# Shaping a Minibinder Against a Bacterial Acylphosphatase

A phenylalanine on a surface loop marks the site considered here on the target, an acylphosphatase from a Gammaproteobacteria bacterium. An 87-residue minibinder meets this ring, the adjoining helix and a nearby tyrosine-bearing loop, mainly through its own second and third helices.

Target sequence: MCRRCLVSGRVQGVFFRASTQARAQELGVSGYARNLPDGRVEVLACGAETQVAALCDWLWRGPTYAKVEQVRCEPVDVAPPDTFTTT

Starting binder: SRDERERREFARFVRRAVPEMKRLAEELVRLDPEARAGTEEMFRIVARFARLGETSARARAAGHSIIRLPIEDLRRLIAEAEAKARQ

Computed backbone of the complex, before any changes:
């Protein structure tokens, strides 16, 4: 299954993408994390339901230097990628 | 073998990247002491993936971006801190 999440707050330039990739690797979740022009981080999370939910829960915290204000995740019907990447 | 070459290339990348990251993190903490906890958290993640990349091709592939992206973020944070100091 896949979810697309939009993370708002002080989330760009604070190690968010690298930290998300590391957490996804620990969970066995594929997808991506990318900075959006509007200051949000977009995260695609694909994998087993419990592992995807765990990554989504983690996004509310993020790395210590981030200040997460909102996480909005929605199911999305896309082909799961093989790995977790950043852009 | 290909795997041995990839391990050696990753090790060389880590040996070059980590000292630069350390220099940048120290500069950021001088400018913003509150960044210390976040940079320490970042280094724990980097160290974990540097170690995992010694034996896991999957971790090594992810490790390139997990280690490189914090360098980019550190440069951005330093520039922001310097600009703020001029105001």
């Amino acid at each position: 299954m896949c979810r697309r999440c939009l993370v708002s707050g002080r989330v760009q330039g604070v190690f968010f993408r690298a930290s998300t990739q590391a957490r996804a690797q620990e969970l066995g979740v594929s997808g991506y994390a990318r900075n959006l022009p509007d200051g949000r981080v977009e995260v695609l999370a694909c994998g087993a339901e419990t592992q995807v939910a765990a990554l989504c829960d983690w996004l509310w915290r993020g790395p210590t230097y981030a200040k997460v204000e909102q996480v909005r995740c929605e199911p999305v019907d896309v082909a799961p990628p093989d790995t977790f990447t950043t852009t | 073998s290909r795997d041995e070459r990839e391990r050696r290339e990753f090790a060389r990348f880590v040996r070059r990247a980590v000292p630069e990251m350390k220099r940048l993190a120290e500069e950021l903490v001088r400018l913003d002491p509150e960044a210390r906890a976040g940079t320490e958290e970042m280094f724990r993640i980097v160290a974990r993936f540097a170690r995992l990349g010694e034996t896991s091709a999957r971790a090594r592939a992810a490790g390139h971006s997990i280690i490189r992206l914090p360098i980019e973020d550190l440069r951005r944070l330093i520039a922001e801190a310097e600009a703020k100091a001029r105001q």

All structures and outcomes below are computed by a structural model, so they are plausible but have not been checked by measurement. Each trial mutates the binder and compares it with the reference, the best design up to that point.

## Trial 1: F49→M + D73→E

This pair comes out far behind the starting design in the prediction. Binder F49, on helix 2, lies against target A22 and Q25. Binder D73, on helix 3, touches target G13 and F15, hydrogen-bonds to the F15 backbone and forms a salt bridge with R17. The variant cannot be placed reliably on the target. Glutamate may be too long for that backbone bond, but either mutation could be responsible.

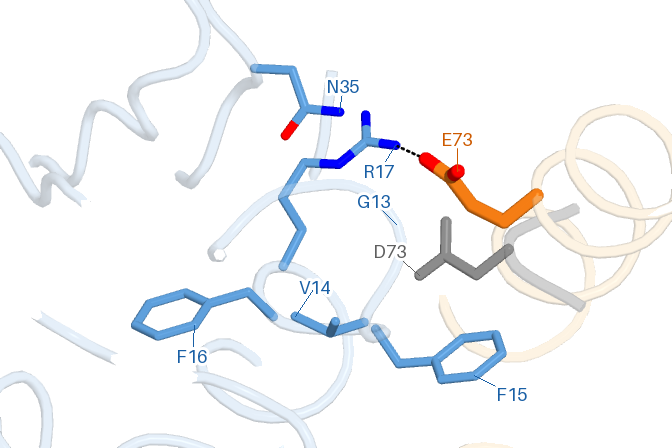
D73→E beside target G13, F15 and R17, with the old side chain gray, the new one orange and target residues blue. These views use one predicted model apiece and draw its polar contacts as dashes; the text goes by what most predictions agree on, which may be fewer bonds.

## Trial 2: P70→D

The calculation favors P70→D, which becomes the reference. The proline, in helix 3, contacts target F15 and A18. Aspartate keeps only F15, while binder I66 and L69 take up contact with A18. Proline lacks the backbone NH needed for helical hydrogen bonding, so the gain may owe more to its removal than to the new charge.

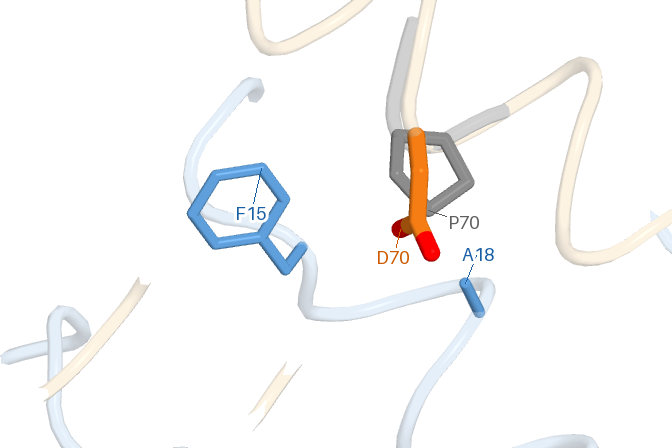
P70→D with target F15 and A18.

## Trial 3: I45→A

I45→A is strongly disfavored. Isoleucine reaches from helix 2 to target S19, whereas alanine makes no lasting contact with the target. The larger hydrophobic side chain probably fills space between the binder and target helices that a methyl group leaves empty.

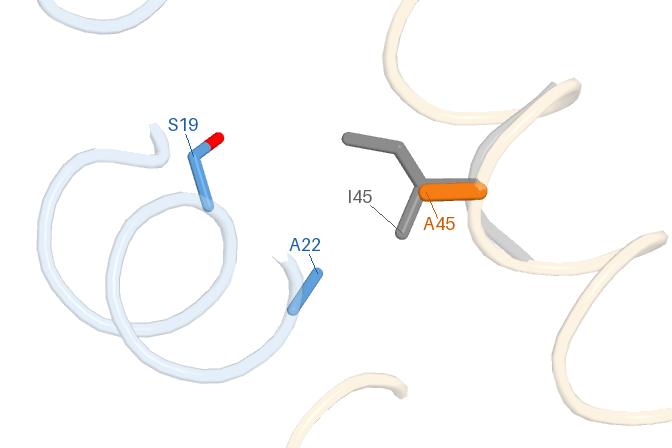
I45→A opposite target S19 and A22.

## Trial 4: R58→H + A62→Q

Together these mutations come out behind the reference. On helix 3, R58 only grazes target Q25, and A62 grazes Q21 and Q25. The new H58 rests against target T83, and Q62 against Q25. Meanwhile, target A22 loses contact with binder I66 and gains it with I45. This exchange suggests a less favorable seating of the helices, though neither mutation can be singled out.

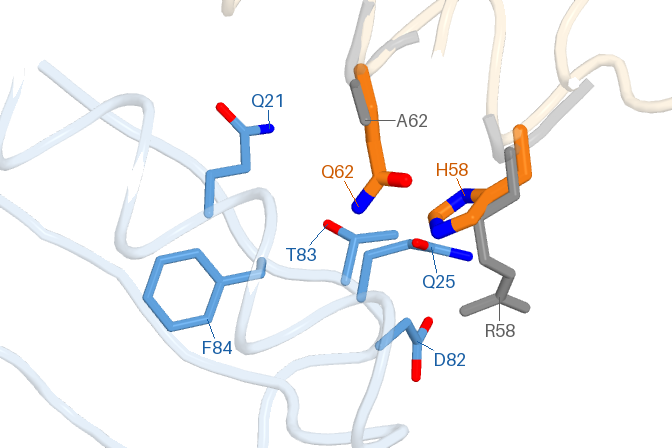
A62→Q and R58→H near target Q21, Q25, D82 and T83.

## Trial 5: R48→V + D73→Y

The prediction puts this variant far behind. In the reference, R48 on helix 2 forms a salt bridge with target E26, while D73 engages target R17 and the F15 backbone. Both binder charges disappear, and no dependable binding arrangement emerges. Tyrosine may also crowd the target loop, but the two effects cannot be separated.

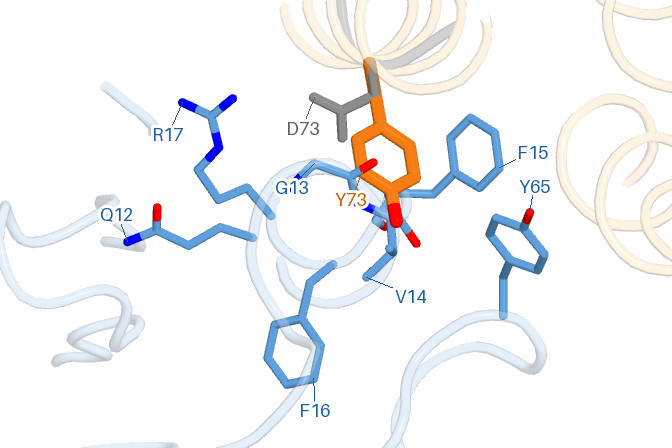
D73→Y, with the variant laid onto the earlier design's pose, near target G13, F15, R17 and Y65.

## Trial 6: F49→Y

F49→Y finishes about level with the reference, so phenylalanine stays. Either ring lies against target A22 and Q25. The shared aromatic face seems to supply the contact, with no evident benefit from the added hydroxyl.

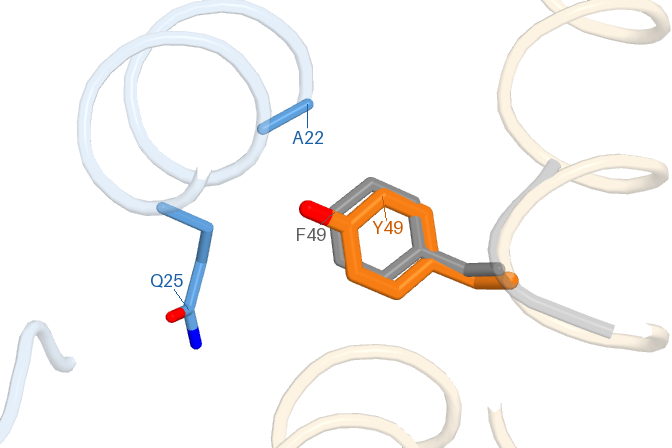
F49→Y alongside target A22 and Q25.

## Trial 7: E34→Q + L74→F

This combination comes out ahead, and both mutations enter the reference. Position 34, on helix 2, only brushes target Y65 with or without its charge. Position 74, on helix 3, keeps its contact with target F15, now ring against ring. Aromatic packing is a plausible source of the gain, although neither mutation is tested alone.

The design advances even though binder I45 loses target S19 and binder D73 loses its salt bridge to R17, suggesting that this bridge is dispensable.

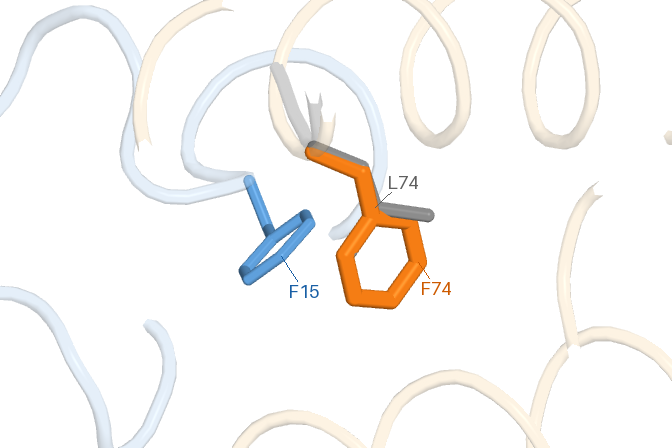
L74→F next to target F15.

## Trial 8: G38→K + D70→F

The pair is favored by the calculation and is carried forward. On helix 2, G38 scarcely reaches target T64, whereas lysine lies along both T64 and Y65. On helix 3, F70 touches target A18 as well as the F15 that aspartate met. Binder L28 and T39 also gain contact with target Y65, and T39 with F15.

Polar contacts are lost in return: binder D32 gives up its hydrogen bond to Y65, and binder R48 and E72 their salt bridges to target E26 and R17. Broader packing around the target's rings appears to outweigh these losses, though each mutation's share is unknown.

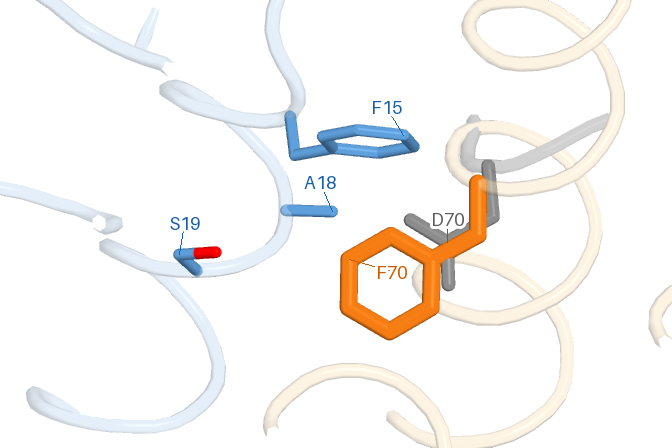
D70→F with target F15, A18 and S19.

## Trial 9: D73→W

D73→W falls far behind the new reference. Aspartate sits against target G13 and F15 and still hydrogen-bonds to the F15 backbone. With tryptophan, the model finds no convincing complex. This single mutation isolates position 73: a small carboxylate can accept a backbone hydrogen bond at close quarters, while a bulky indole cannot replace it and probably does not fit.

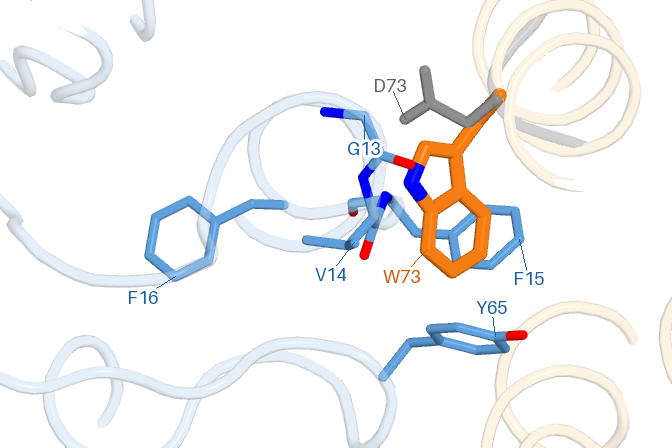
D73→W, with the variant laid onto the earlier design's pose, beside target G13, V14, F15 and F16.

## Trial 10: A35→R + F70→I

The calculation strongly disfavors these two mutations. Binder A35, on helix 2, sits against target Y65, and F70 covers target F15 and A18. The variant's position on the target is uncertain. Arginine may be too large for the alanine's space, or branched isoleucine may substitute poorly for a flat ring.

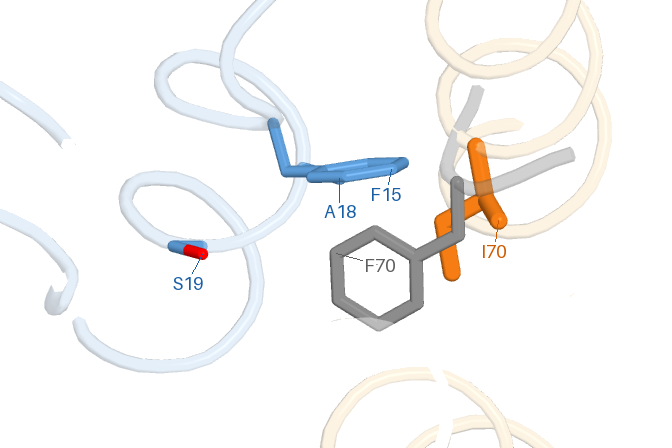
F70→I near target F15, A18 and S19.

## Trial 11: T39→F

T39→F leaves the prediction essentially unchanged and is not kept. Threonine, on helix 2, contacts target F15 and Y65, while the larger phenylalanine only skims them. An extra ring apparently offers little unless it can lie closely against its neighbors.

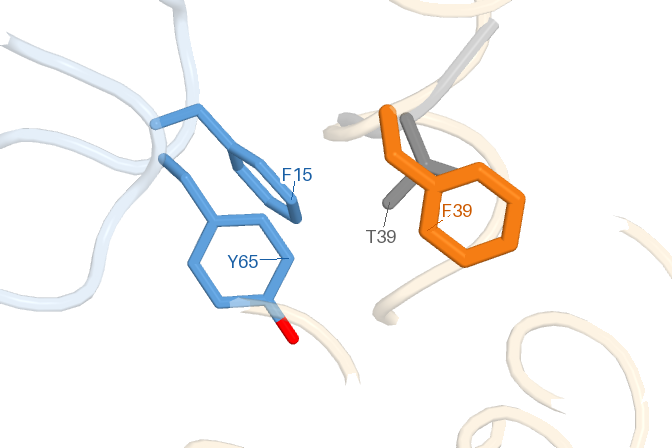
T39→F with target F15 and Y65.

## Trial 12: T39→L

With T39→L, the design roughly ties the reference, which retains threonine. Leucine preserves the contacts with target F15 and Y65. Elsewhere, binder R48 regains its salt bridge to target E26 as binder R58 loses one to D82. Position 39 appears to tolerate quite different side chains.

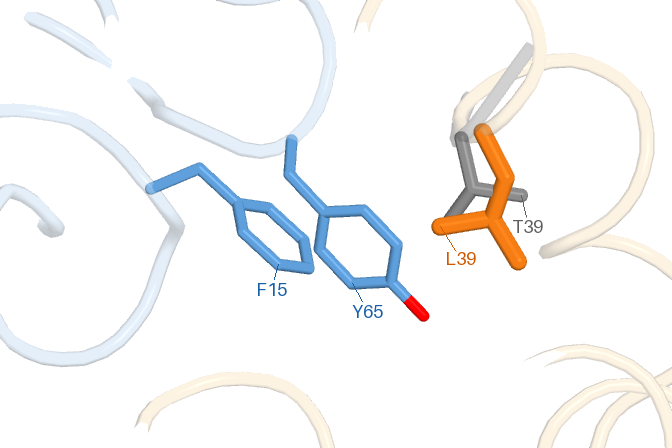
T39→L with target F15 and Y65.

## Trial 13: M42→I + I66→Q

This variant comes out far behind. Binder M42, on helix 2, touches target F15, and I66, on helix 3, nestles against target A18, Q21 and A22. After mutation, no trustworthy binding mode remains. Isoleucine lacks methionine's reach and flexibility, and glutamine puts a polar amide against small nonpolar side chains; either could spoil the fit.

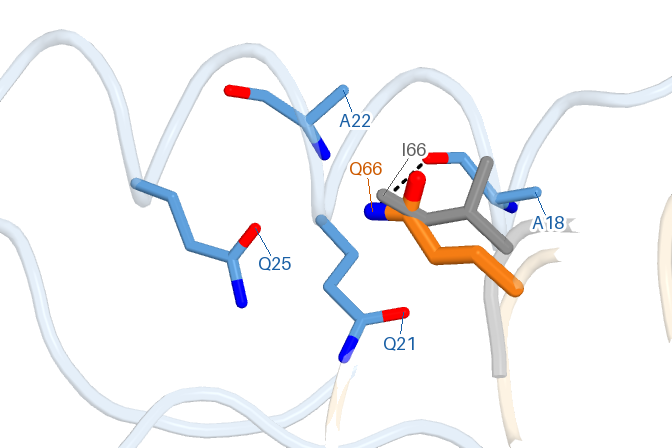
I66→Q facing target A18, Q21, A22 and Q25.

## Trial 14: D32→E + A62→M

The calculation neither favors nor disfavors this pair, and the reference stands. In a binder loop, E32 hydrogen-bonds to target Y65, which the shorter aspartate hardly reaches. M62 settles against target Q21 and Q25, which alanine only grazes. Binder R48 also gains a hydrogen bond to Q25 and a salt bridge to E26. The added contacts do not explain the level outcome.

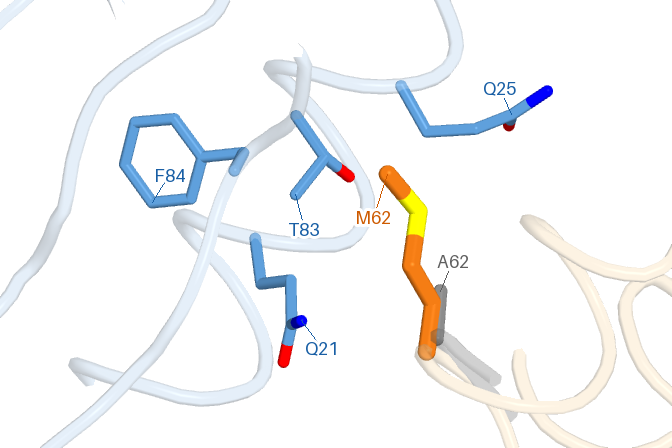
A62→M near target Q21, Q25, T83 and F84.

## Trial 15: D73→E + L77→F

These mutations are heavily disfavored. In the reference, D73 bonds to the target's F15 backbone, and L77, a turn further along helix 3, contacts target F15 and Y65. The variant has no well-defined placement. Phenylalanine may crowd those rings, but a second large setback involving D73→E suggests that charge alone is insufficient at position 73, although glutamate is never tested by itself.

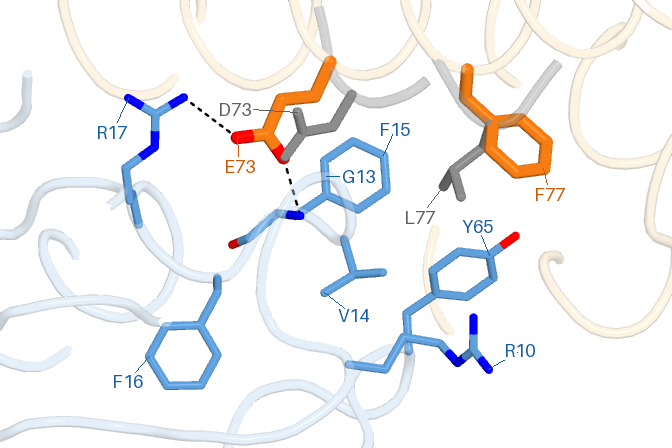
D73→E and L77→F near target G13, F15, R17 and Y65.

## Trial 16: A35→Y + E41→F

The prediction places this double mutant far behind the reference. On helix 2, A35 touches target Y65, while E41 lies against target P63 and hydrogen-bonds to both the backbone and side chain of T64. The model cannot seat the variant with any certainty. Phenylalanine cannot make those hydrogen bonds, and tyrosine may overfill position 35, so both are plausible causes.

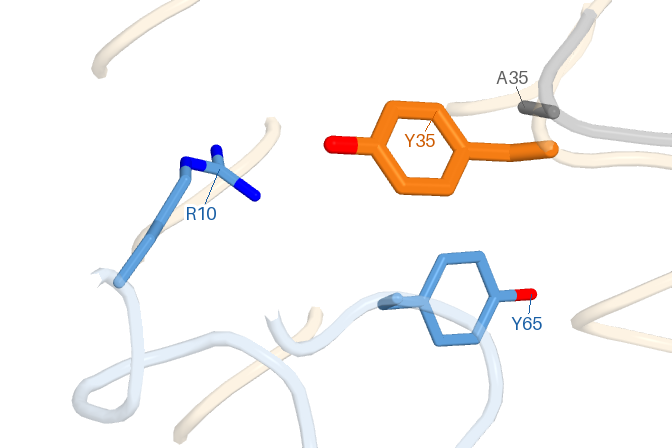
A35→Y with target R10 and Y65.

## Trial 17: R58→G

R58→G comes out about even and is not adopted. Arginine on helix 3 forms a salt bridge with target D82, whereas glycine makes only glancing contact with Q25. Binder R48 regains its bridge to target E26, which may compensate, or neither bridge may matter much.

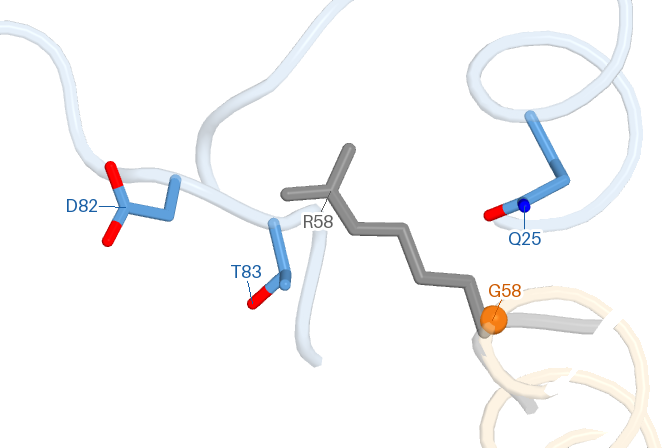
R58→G near target Q25, D82 and T83.

## The final design

The best design is the reference from trial 8, which comes out far ahead of the start and has a confidently predicted interface. It carries E34→Q + G38→K + P70→F + L74→F, with position 70 passing through aspartate on the way.

Final binder: SRDERERREFARFVRRAVPEMKRLAEELVRLDPQARAKTEEMFRIVARFARLGETSARARAAGHSIIRLFIEDFRRLIAEAEAKARQ

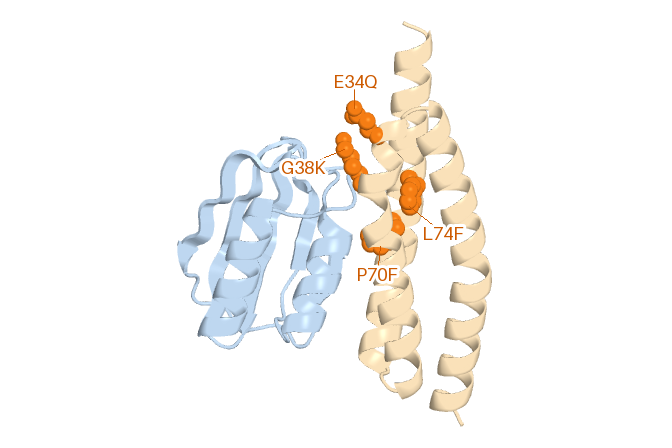
The final complex, with the target pale blue, the binder pale orange and side chains that differ from the start as orange spheres.

## What this target wants from a binder

The predictions favor a largely hydrophobic enclosure for target F15, built from binder M42, L77 and the aromatic F70 and F74. Beside it they favor aspartate at 73, a short hydrogen-bond acceptor for the F15 backbone. Every variant that replaces it falls far behind.

Along the target helix, the favored design places substantial nonpolar side chains at binder 45, 66 and 69, with phenylalanine or tyrosine serving equally at 49. At the target's P63–Y65 loop, it uses hydrogen-bonding E41, long K38 and small A35, though the evidence for these comes from paired mutations.

The calculations argue against proline at 70, trimming I45 to alanine and, less certainly, bulk at 35 or polarity at 66. They show no gain from enlarging position 39 or 62, and peripheral salt bridges come and go with little apparent effect on predicted binding.